A phenylalanine, with an isoleucine and a methionine beside it, forms a greasy patch on a loop of the target, an AraC effector-binding domain-containing protein. A helical minibinder of 91 residues meets this loop and a nearby helix. All structures and binding effects here are computed, not observed.

Target: MEYQIEVREIEPVRVVFMKYRGIVAKANKVFPNVFKSVRGKTNGAPFFSYQSMNPKTGFGELELCVPTEEIPAGNGIEVKEMPRIKAICVTHRGSYETIELAYAAIDEYAAVHELRLAAPFREVFIKGPGMIFKGNPAQYITEIQFPIMEG

Starting binder: GRPTIAEALIDHFAEYIEAYEEDRENLEIILKGNLSDEQKEELREFLLDFYGLEVSEEELEEFLEELEENRPEFLERVQEAVREFRRGRNQ

Predicted complex (target, then binder):
Amino acid sequence: MEYQIEVREIEPVRVVFMKYRGIVAKANKVFPNVFKSVRGKTNGAPFFSYQSMNPKTGFGELELCVPTEEIPAGNGIEVKEMPRIKAICVTHRGSYETIELAYAAIDEYAAVHELRLAAPFREVFIKGPGMIFKGNPAQYITEIQFPIMEG
Amino acid sequence: GRPTIAEALIDHFAEYIEAYEEDRENLEIILKGNLSDEQKEELREFLLDFYGLEVSEEELEEFLEELEENRPEFLERVQEAVREFRRGRNQ
Repeated sequence: MEYQIEVREIEPVRVVFMKYRGIVAKANKVFPNVFKSVRGKTNGAPFFSYQSMNPKTGFGELELCVPTEEIPAGNGIEVKEMPRIKAICVTHRGSYETIELAYAAIDEYAAVHELRLAAPFREVFIKGPGMIFKGNPAQYITEIQFPIMEG
Repeated sequence: GRPTIAEALIDHFAEYIEAYEEDRENLEIILKGNLSDEQKEELREFLLDFYGLEVSEEELEEFLEELEENRPEFLERVQEAVREFRRGRNQ
């Protein structure tokens, strides 16, 4: 798999979010509630911000984020401004089952360029399963934004 | 009270169809009325997850049959709801 890798500064963004701790694959059962809390008015692609992730079990601690200027309604929905970060950015095209290839490319790039990776990292769902119909996973587009430590 | 399937979908599309291009595609899929078994299952899960509306397979089939006979009316209701939602947001 060939990846275009870019180191980019990502501007601060206001998000409405829900904290999620559990199997990451099941987060889609609760993620719609975040969209519902702002009645669908967003100003950017939704994303997961991963505090931690166990790749063997699929268990993670993450924030399910929706960029928006709206005031949220609903229990468990919080607001914050995501910080400016400098990140290695890779766009993964296709099913989430192959997304490990994109992370491997990030690891290799970081090693070659002597960059230190930091958390939390983000998966930005430019095109993903819809709220009603999943669609074709082969057509999904996910940008991974993996922060680097200054150094 | 609990909404009907039609009311839930109209409410959803009124709020989201202008914000999410994928929902225009989803409306078109529903209006075609030729949903696969997988799509029917996905629609039932959506109604449960988003609206707490537990819909049997039989109830969904009845809705789809009614929709097939009343597509122009359903679409008009969605368009009307979108206009009403837009007016409320511009206040």

The patch consists of target M131, I132 and F133. Each step makes substitutions in the parent, the best binder so far. Substituted residues are always the binder's, and the residues they touch are the target's.

## Step 1

N26, in the binder's second helix, rests against target I132 and F133, while loop residue S36 has no lasting contact. After N26D+S36T, does the binder bind more or less avidly?

More avidly, by prediction, and both substitutions carry forward. D26 adds contact with G130 and hydrogen bonds to the backbone of M131, I132 and F133. A carboxylate suits a row of backbone NH groups, which may explain the gain, though the substitutions are not tested separately.

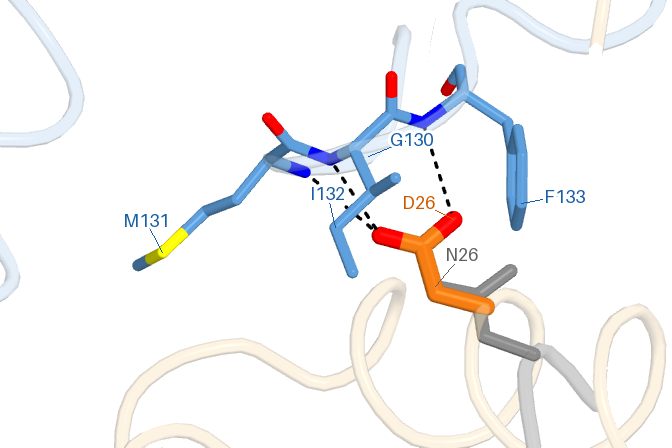
N26D beside target G130, M131, I132 and F133, with the old side chain gray, the new one orange and target residues blue. In every panel, a dashed line is a polar contact in that particular model; the discussion ignores those that don't recur across predictions.

## Step 2

Binder H12 touches target M131, E22 meets P129 and hydrogen bonds to the G128 backbone, and K32 has no steady partner. Would H12F+E22D+K32R hurt binding?

No, it is predicted to help, and this becomes the parent. F12 reaches both M131 and I132, while D22 keeps the G128 bond and forms a salt bridge with K127. Phenylalanine plausibly suits the greasy patch better than histidine, but no single substitution can take the credit.

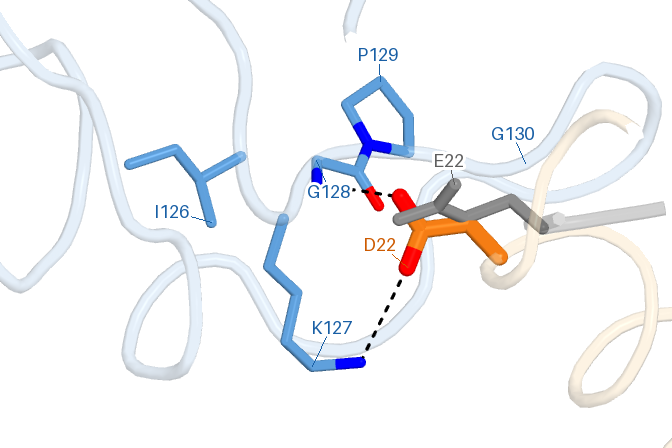
E22D beside target K127, G128 and P129.

## Step 3

Binder D22 engages target K127 and G128, and R89, in the fourth helix, grazes K41. Is the effect of D22S+R89D on affinity positive, negative, or null?

Positive, as computed, and both substitutions join the parent. S22 keeps the G128 hydrogen bond without the salt bridge, and D89 pairs with K41. Replacing a positive charge beside a lysine with a negative one may supply the benefit.

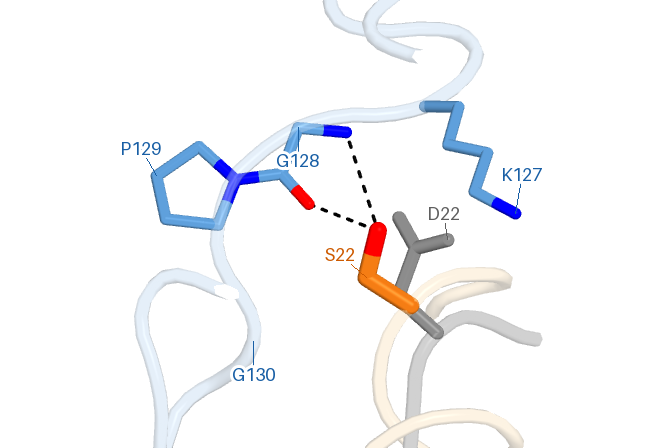
D22S beside target K127, G128, P129 and G130.

## Step 4

Binder D26 bonds to the target loop's backbone, and D89 pairs with K41. How would you describe the impact of D26L+D89Y on binding?

Strongly negative, the prediction says, so the parent stays. L26 touches I132 and F133, but its side chain cannot hydrogen bond. Y89 leaves K41 for a hydrogen bond with target E70. Either lost polar interaction could contribute.

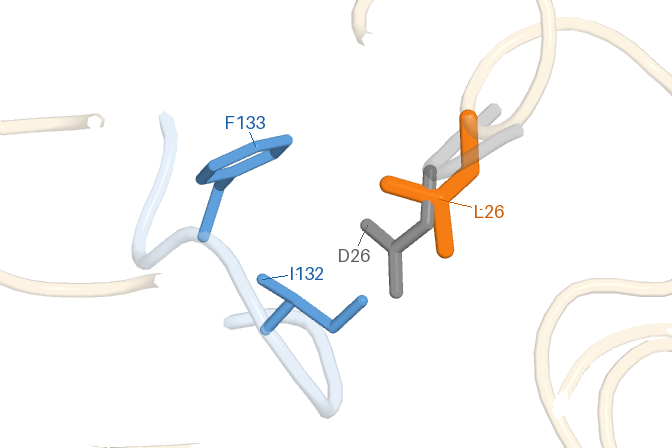
D26L near target I132 and F133, with the old binder laid onto the new pose.

## Step 5

In the binder's first helix, Y16 lies against target F35, K36, R39, G40 and M131, and A19 meets G40 and T42. D26 holds the loop. After Y16M+A19Y+D26S, is binding more or less avid?

It is expected to be far less avid, and the variant is dropped. M16 retains only F35 and M131, and S26 lacks the backbone bonds. Y19 hydrogen bonds to the G40 and K41 backbone, apparently without making up for the smaller side chains at 16 and 26.

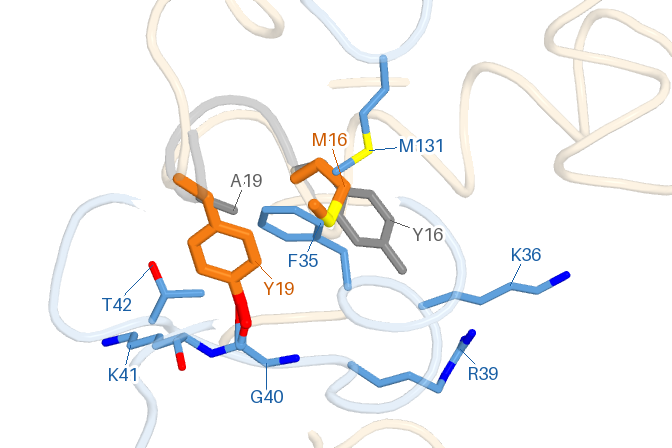
A19Y and Y16M among target F35, G40, K41, T42 and M131.

## Step 6

Binder F46, in the third helix, covers target M131 and I132, while D26 bonds to their backbone and D89 pairs with K41. Would D26N+F46Y+D89V hurt how the binder sticks?

Yes, it is predicted to hurt badly, and the parent stands. N26 bonds to I132 and F133 but no longer to M131, V89 only brushes K41, and Y46 keeps the same neighbours. Neutral asparagine may be a poorer backbone partner than aspartate, although the lost salt bridge or added hydroxyl could also matter.

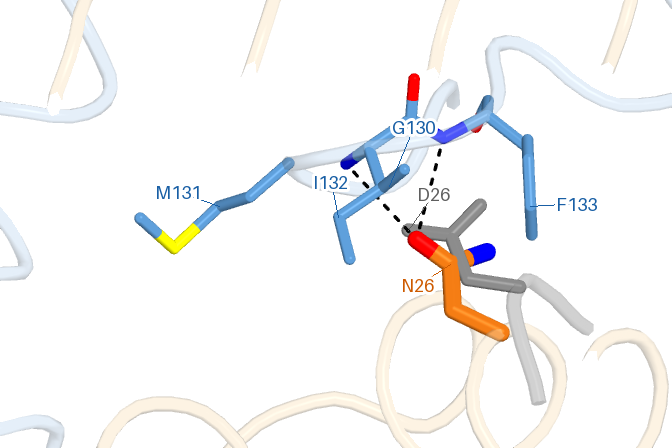
D26N beside target G130 through F133.

## Step 7

Binder D26 and F46 both meet the target's greasy loop, and F85 leans on K41. Is the effect of D26W+F46Y+F85W on affinity positive, negative, or null?

Sharply negative, as modelled, and nothing is kept. The variant cannot be placed reliably on the target, so its contacts are unknown. Every replacement is larger than the original, making crowding a possible cause.

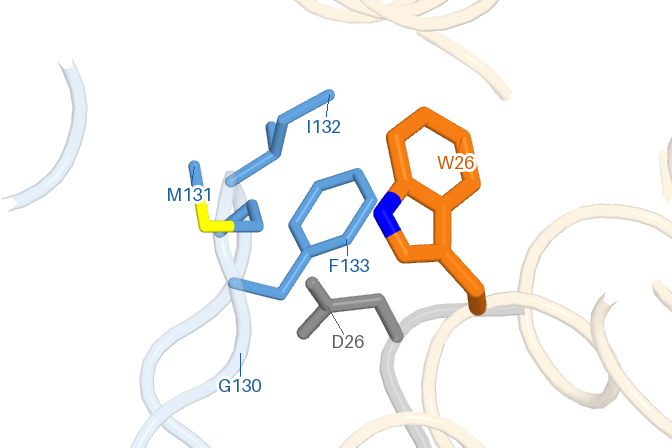
D26W with target G130 through F133.

## Step 8

Binder F50 sits against P32 and K36 on the target helix, its backbone hydrogen bonding to K36, while D26 holds the loop. What is the impact of D26N+F50P on binding?

Very negative, by prediction, so the parent remains. N26 again misses the M131 bond, and P50 makes no lasting contact. Proline removes the aromatic ring and may distort the third helix, so both positions are suspect.

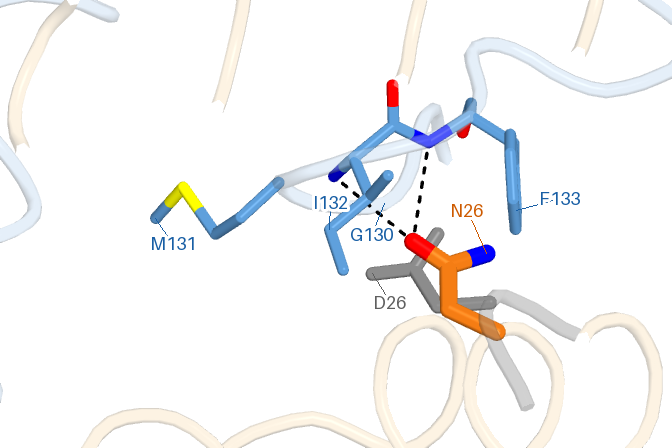
D26N next to target G130 through F133.

## Step 9

Binder E42 borders target F133, F46 covers M131 and I132, and D26 bonds to this stretch of backbone. After D26V+E42W+F46Y, does the binder hold more or less avidly?

Far less avidly, the calculation suggests, and the variant is set aside. No dependable arrangement of the complex emerges. Valine's side chain cannot accept hydrogen bonds and tryptophan may crowd F133, but there are no contacts to check this against.

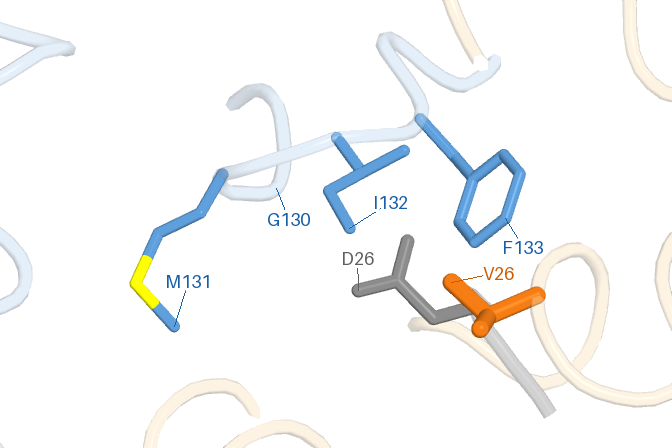
D26V with target G130 through F133.

## Step 10

Binder D26, I29 and Q39 all surround target F133. Would D26T+I29Y+Q39W hurt the binder's grip?

Yes, severe harm is predicted, and the parent is retained. The binder's placement is again uncertain. Two bulky rings might fill the space F133 needs, while threonine lacks aspartate's charge.

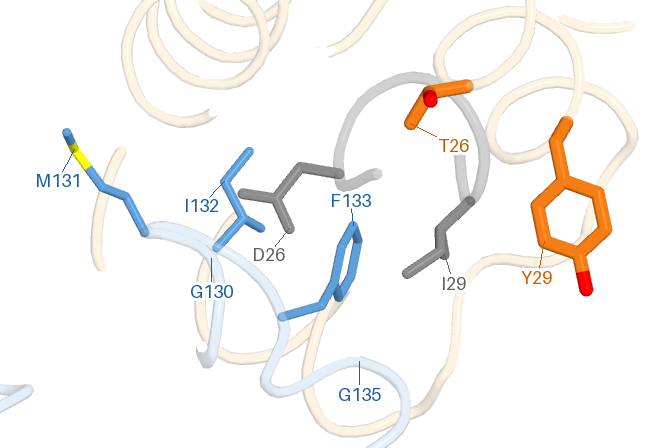
D26T and I29Y near target G130 through F133 and G135, with the variant laid onto the parent's pose.

## Step 11

Y20, in a binder loop, touches target F35 and P46 and hydrogen bonds to the G128 and P129 backbone. D26 bonds farther along that same target loop. Is the effect of Y20G+D26F on affinity positive, negative, or null?

The computed effect is heavily negative, and neither is kept. G20 has no steady contact, and F26 touches G130 and F133 without hydrogen bonding. Binder A19 and D23 lose interactions too, suggesting that the disturbance spreads.

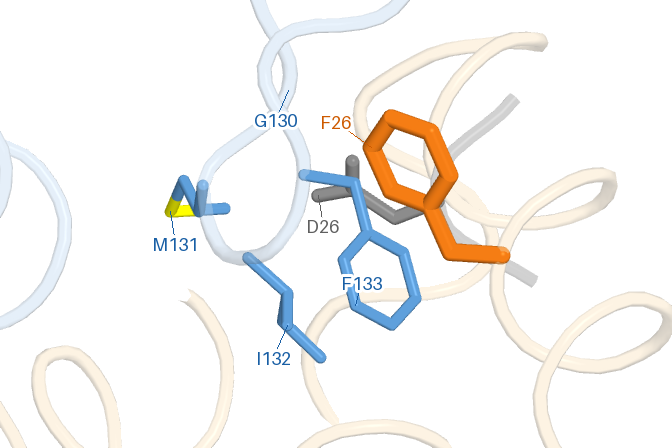
D26F beside target G130 through F133.

## Step 12

Binder Y20 spans target F35, P46 and the loop backbone, S22 bonds to G128, and I29 flanks F133. How would you describe the impact of Y20N+S22D+I29E on binding?

Negative, according to the prediction, so the parent continues. N20 only skims F35, and E29 puts a charge beside F133. D22 regains the K127 salt bridge, which seems insufficient to offset the loss of a ring and a nonpolar side chain.

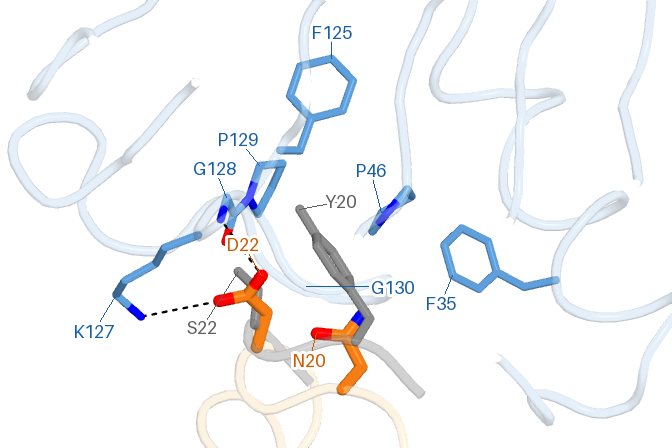
S22D and Y20N near target F35, P46, K127 and G128.

## Step 13

Binder Y20 offers the target both a ring and a hydroxyl, at F35, P46 and the loop, while E42 adjoins F133. After Y20M+E42Q, is binding more or less avid?

Less avid, as modelled, and the pair is dropped. M20 touches F35, P46, G130 and M131, and Q42 stays against F133. Methionine appears to replace tyrosine's nonpolar contact but not its backbone hydrogen bonds, a plausible source of the loss.

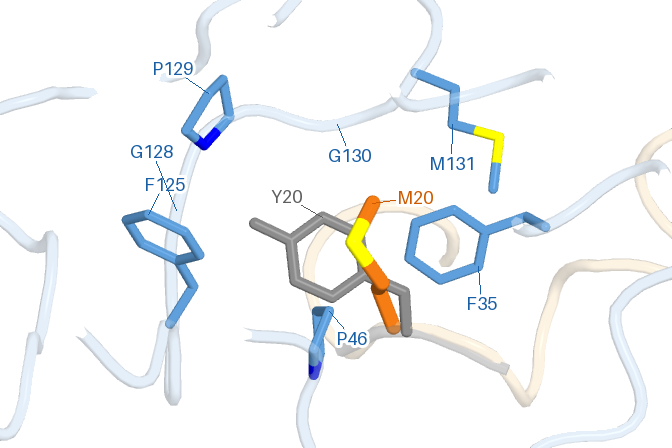
Y20M among target F35, P46, G130 and M131.

## Step 14

Binder D49 forms a salt bridge with target K29, and Y20 links F35 and P46 to the loop. Would Y20E+D49G hurt binding?

Yes, it is expected to hurt greatly, and the parent stays. E20 keeps only F35, and G49 loses the bridge. Glutamate probably suits these nonpolar neighbours poorly, and glycine may also loosen the third helix.

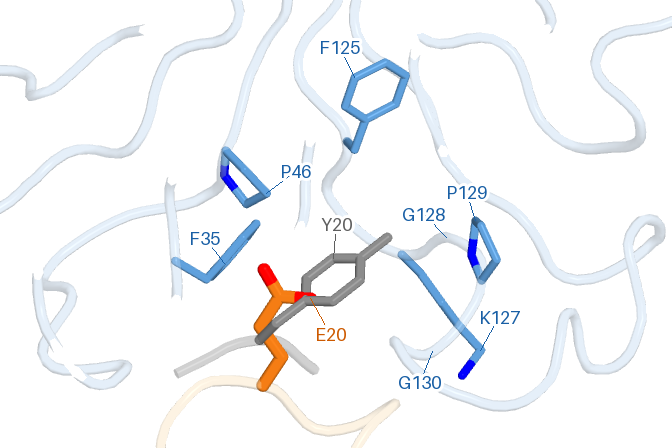
Y20E near target F35, P46, G128 and P129.

## Step 15

Binder D23 touches target M131 and hydrogen bonds to its backbone, and E42 lies against F133. Is the effect of D23T+E42Q on affinity positive, negative, or null?

About null, by prediction, so the parent is not replaced. T23 loses steady contact, Q42 still meets F133, and binder Y20 trades G128 for contacts with P129, G130 and M131. The D23 bond and the charge at 42 seem dispensable, though this shift may compensate for them.

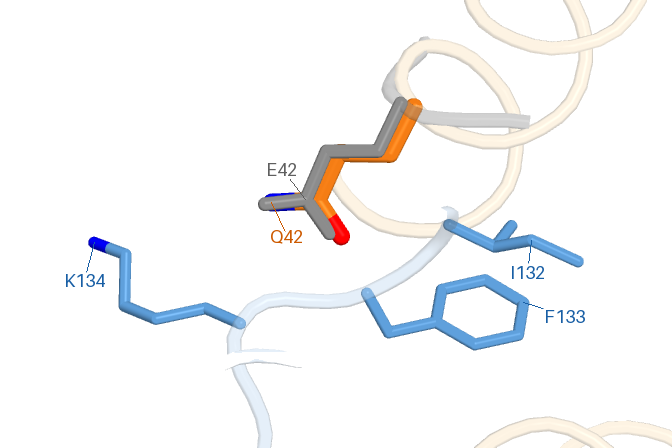
E42Q beside target I132, F133 and K134.

## Step 16

Binder Y16 and Y20 share target F35, with Y16 also reaching R39 and M131, and Y20 the G128 and P129 backbone. What impact does Y16W+Y20H have on binding?

A large negative one is predicted, and neither carries forward. W16 keeps most of its partners but loses R39, while H20 merely grazes P46 and F125. Aromatic character alone appears insufficient, with size and hydroxyl placement probably mattering too.

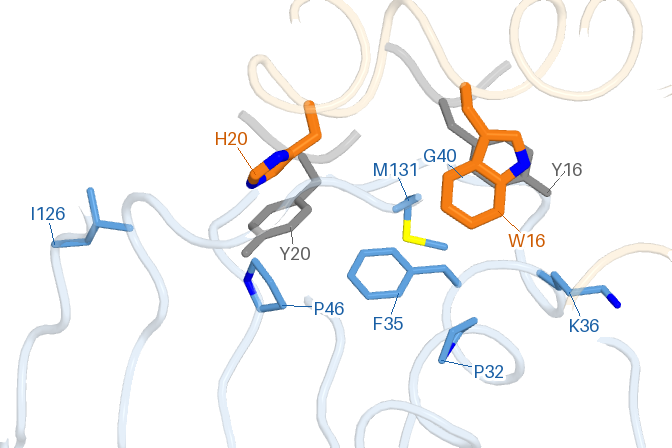
Y16W and Y20H among target F35, K36, G40, P46 and M131.

## Step 17

Binder Y16 lies between the target helix and M131, and F50 rests on P32 and K36. After Y16R+F50Y, does the binder bind more or less avidly?

Much less avidly, as computed, and the parent stands. R16 touches only F35, Y50 exchanges P32 for M131, and binder E15 loses its salt bridge with target R39. Arginine may be unwelcome near the positive K36 and R39, though F50Y could share the blame.

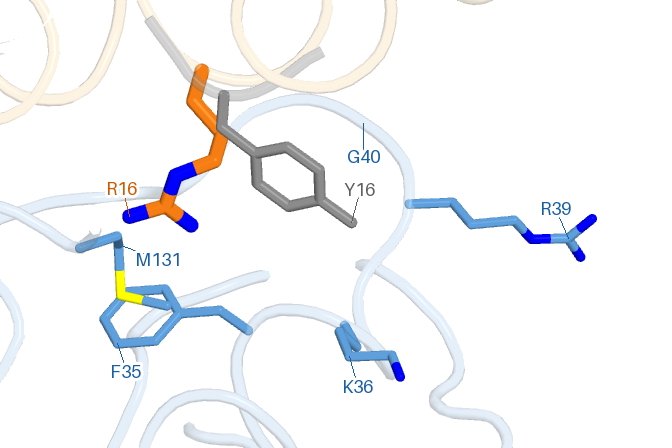
Y16R beside target F35, K36, R39, G40 and M131.

## What does this target want from a binder?

The best design is the parent made in step 3, carrying H12F+E22S+N26D+K32R+S36T+R89D. It is predicted to bind far better than the starting binder, with a confidently modelled interface.

Final binder: GRPTIAEALIDFFAEYIEAYESDREDLEIILRGNLTDEQKEELREFLLDFYGLEVSEEELEEFLEELEENRPEFLERVQEAVREFRRGDNQ

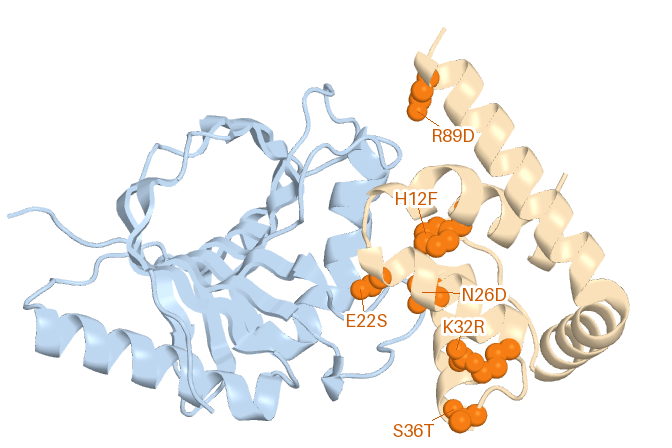
The whole final complex, with the target pale blue, the binder pale orange and side chains that differ from the start as orange spheres.

The predictions favor a binder that hydrogen bonds to the target loop's backbone while covering its greasy side chains. Aspartate at binder position 26 serves the backbone from M131 to F133, and tyrosine at 20 serves G128 and P129 while touching F35 and P46. Tyrosine at 16 spans the target helix and M131. Every variant replacing one of these three fares worse, although always alongside other substitutions.

Around that core, the favored design puts F12 and F46 against target M131 and I132, aliphatic I29, I30, L35 and L43 around F133, and F50 against P32 and K36. At the rim, binder acids E15, E25, E38, D49 and D89 pair with target R39, K127, K134, K29 and K41, respectively. Binder positions 22, 23 and 42 appear more forgiving of polar alternatives.

The predictions argue against neutral or bulky residues at 26, replacing either tyrosine, adding large rings around target F133, and putting proline or glycine at the third helix's contact positions 50 and 49.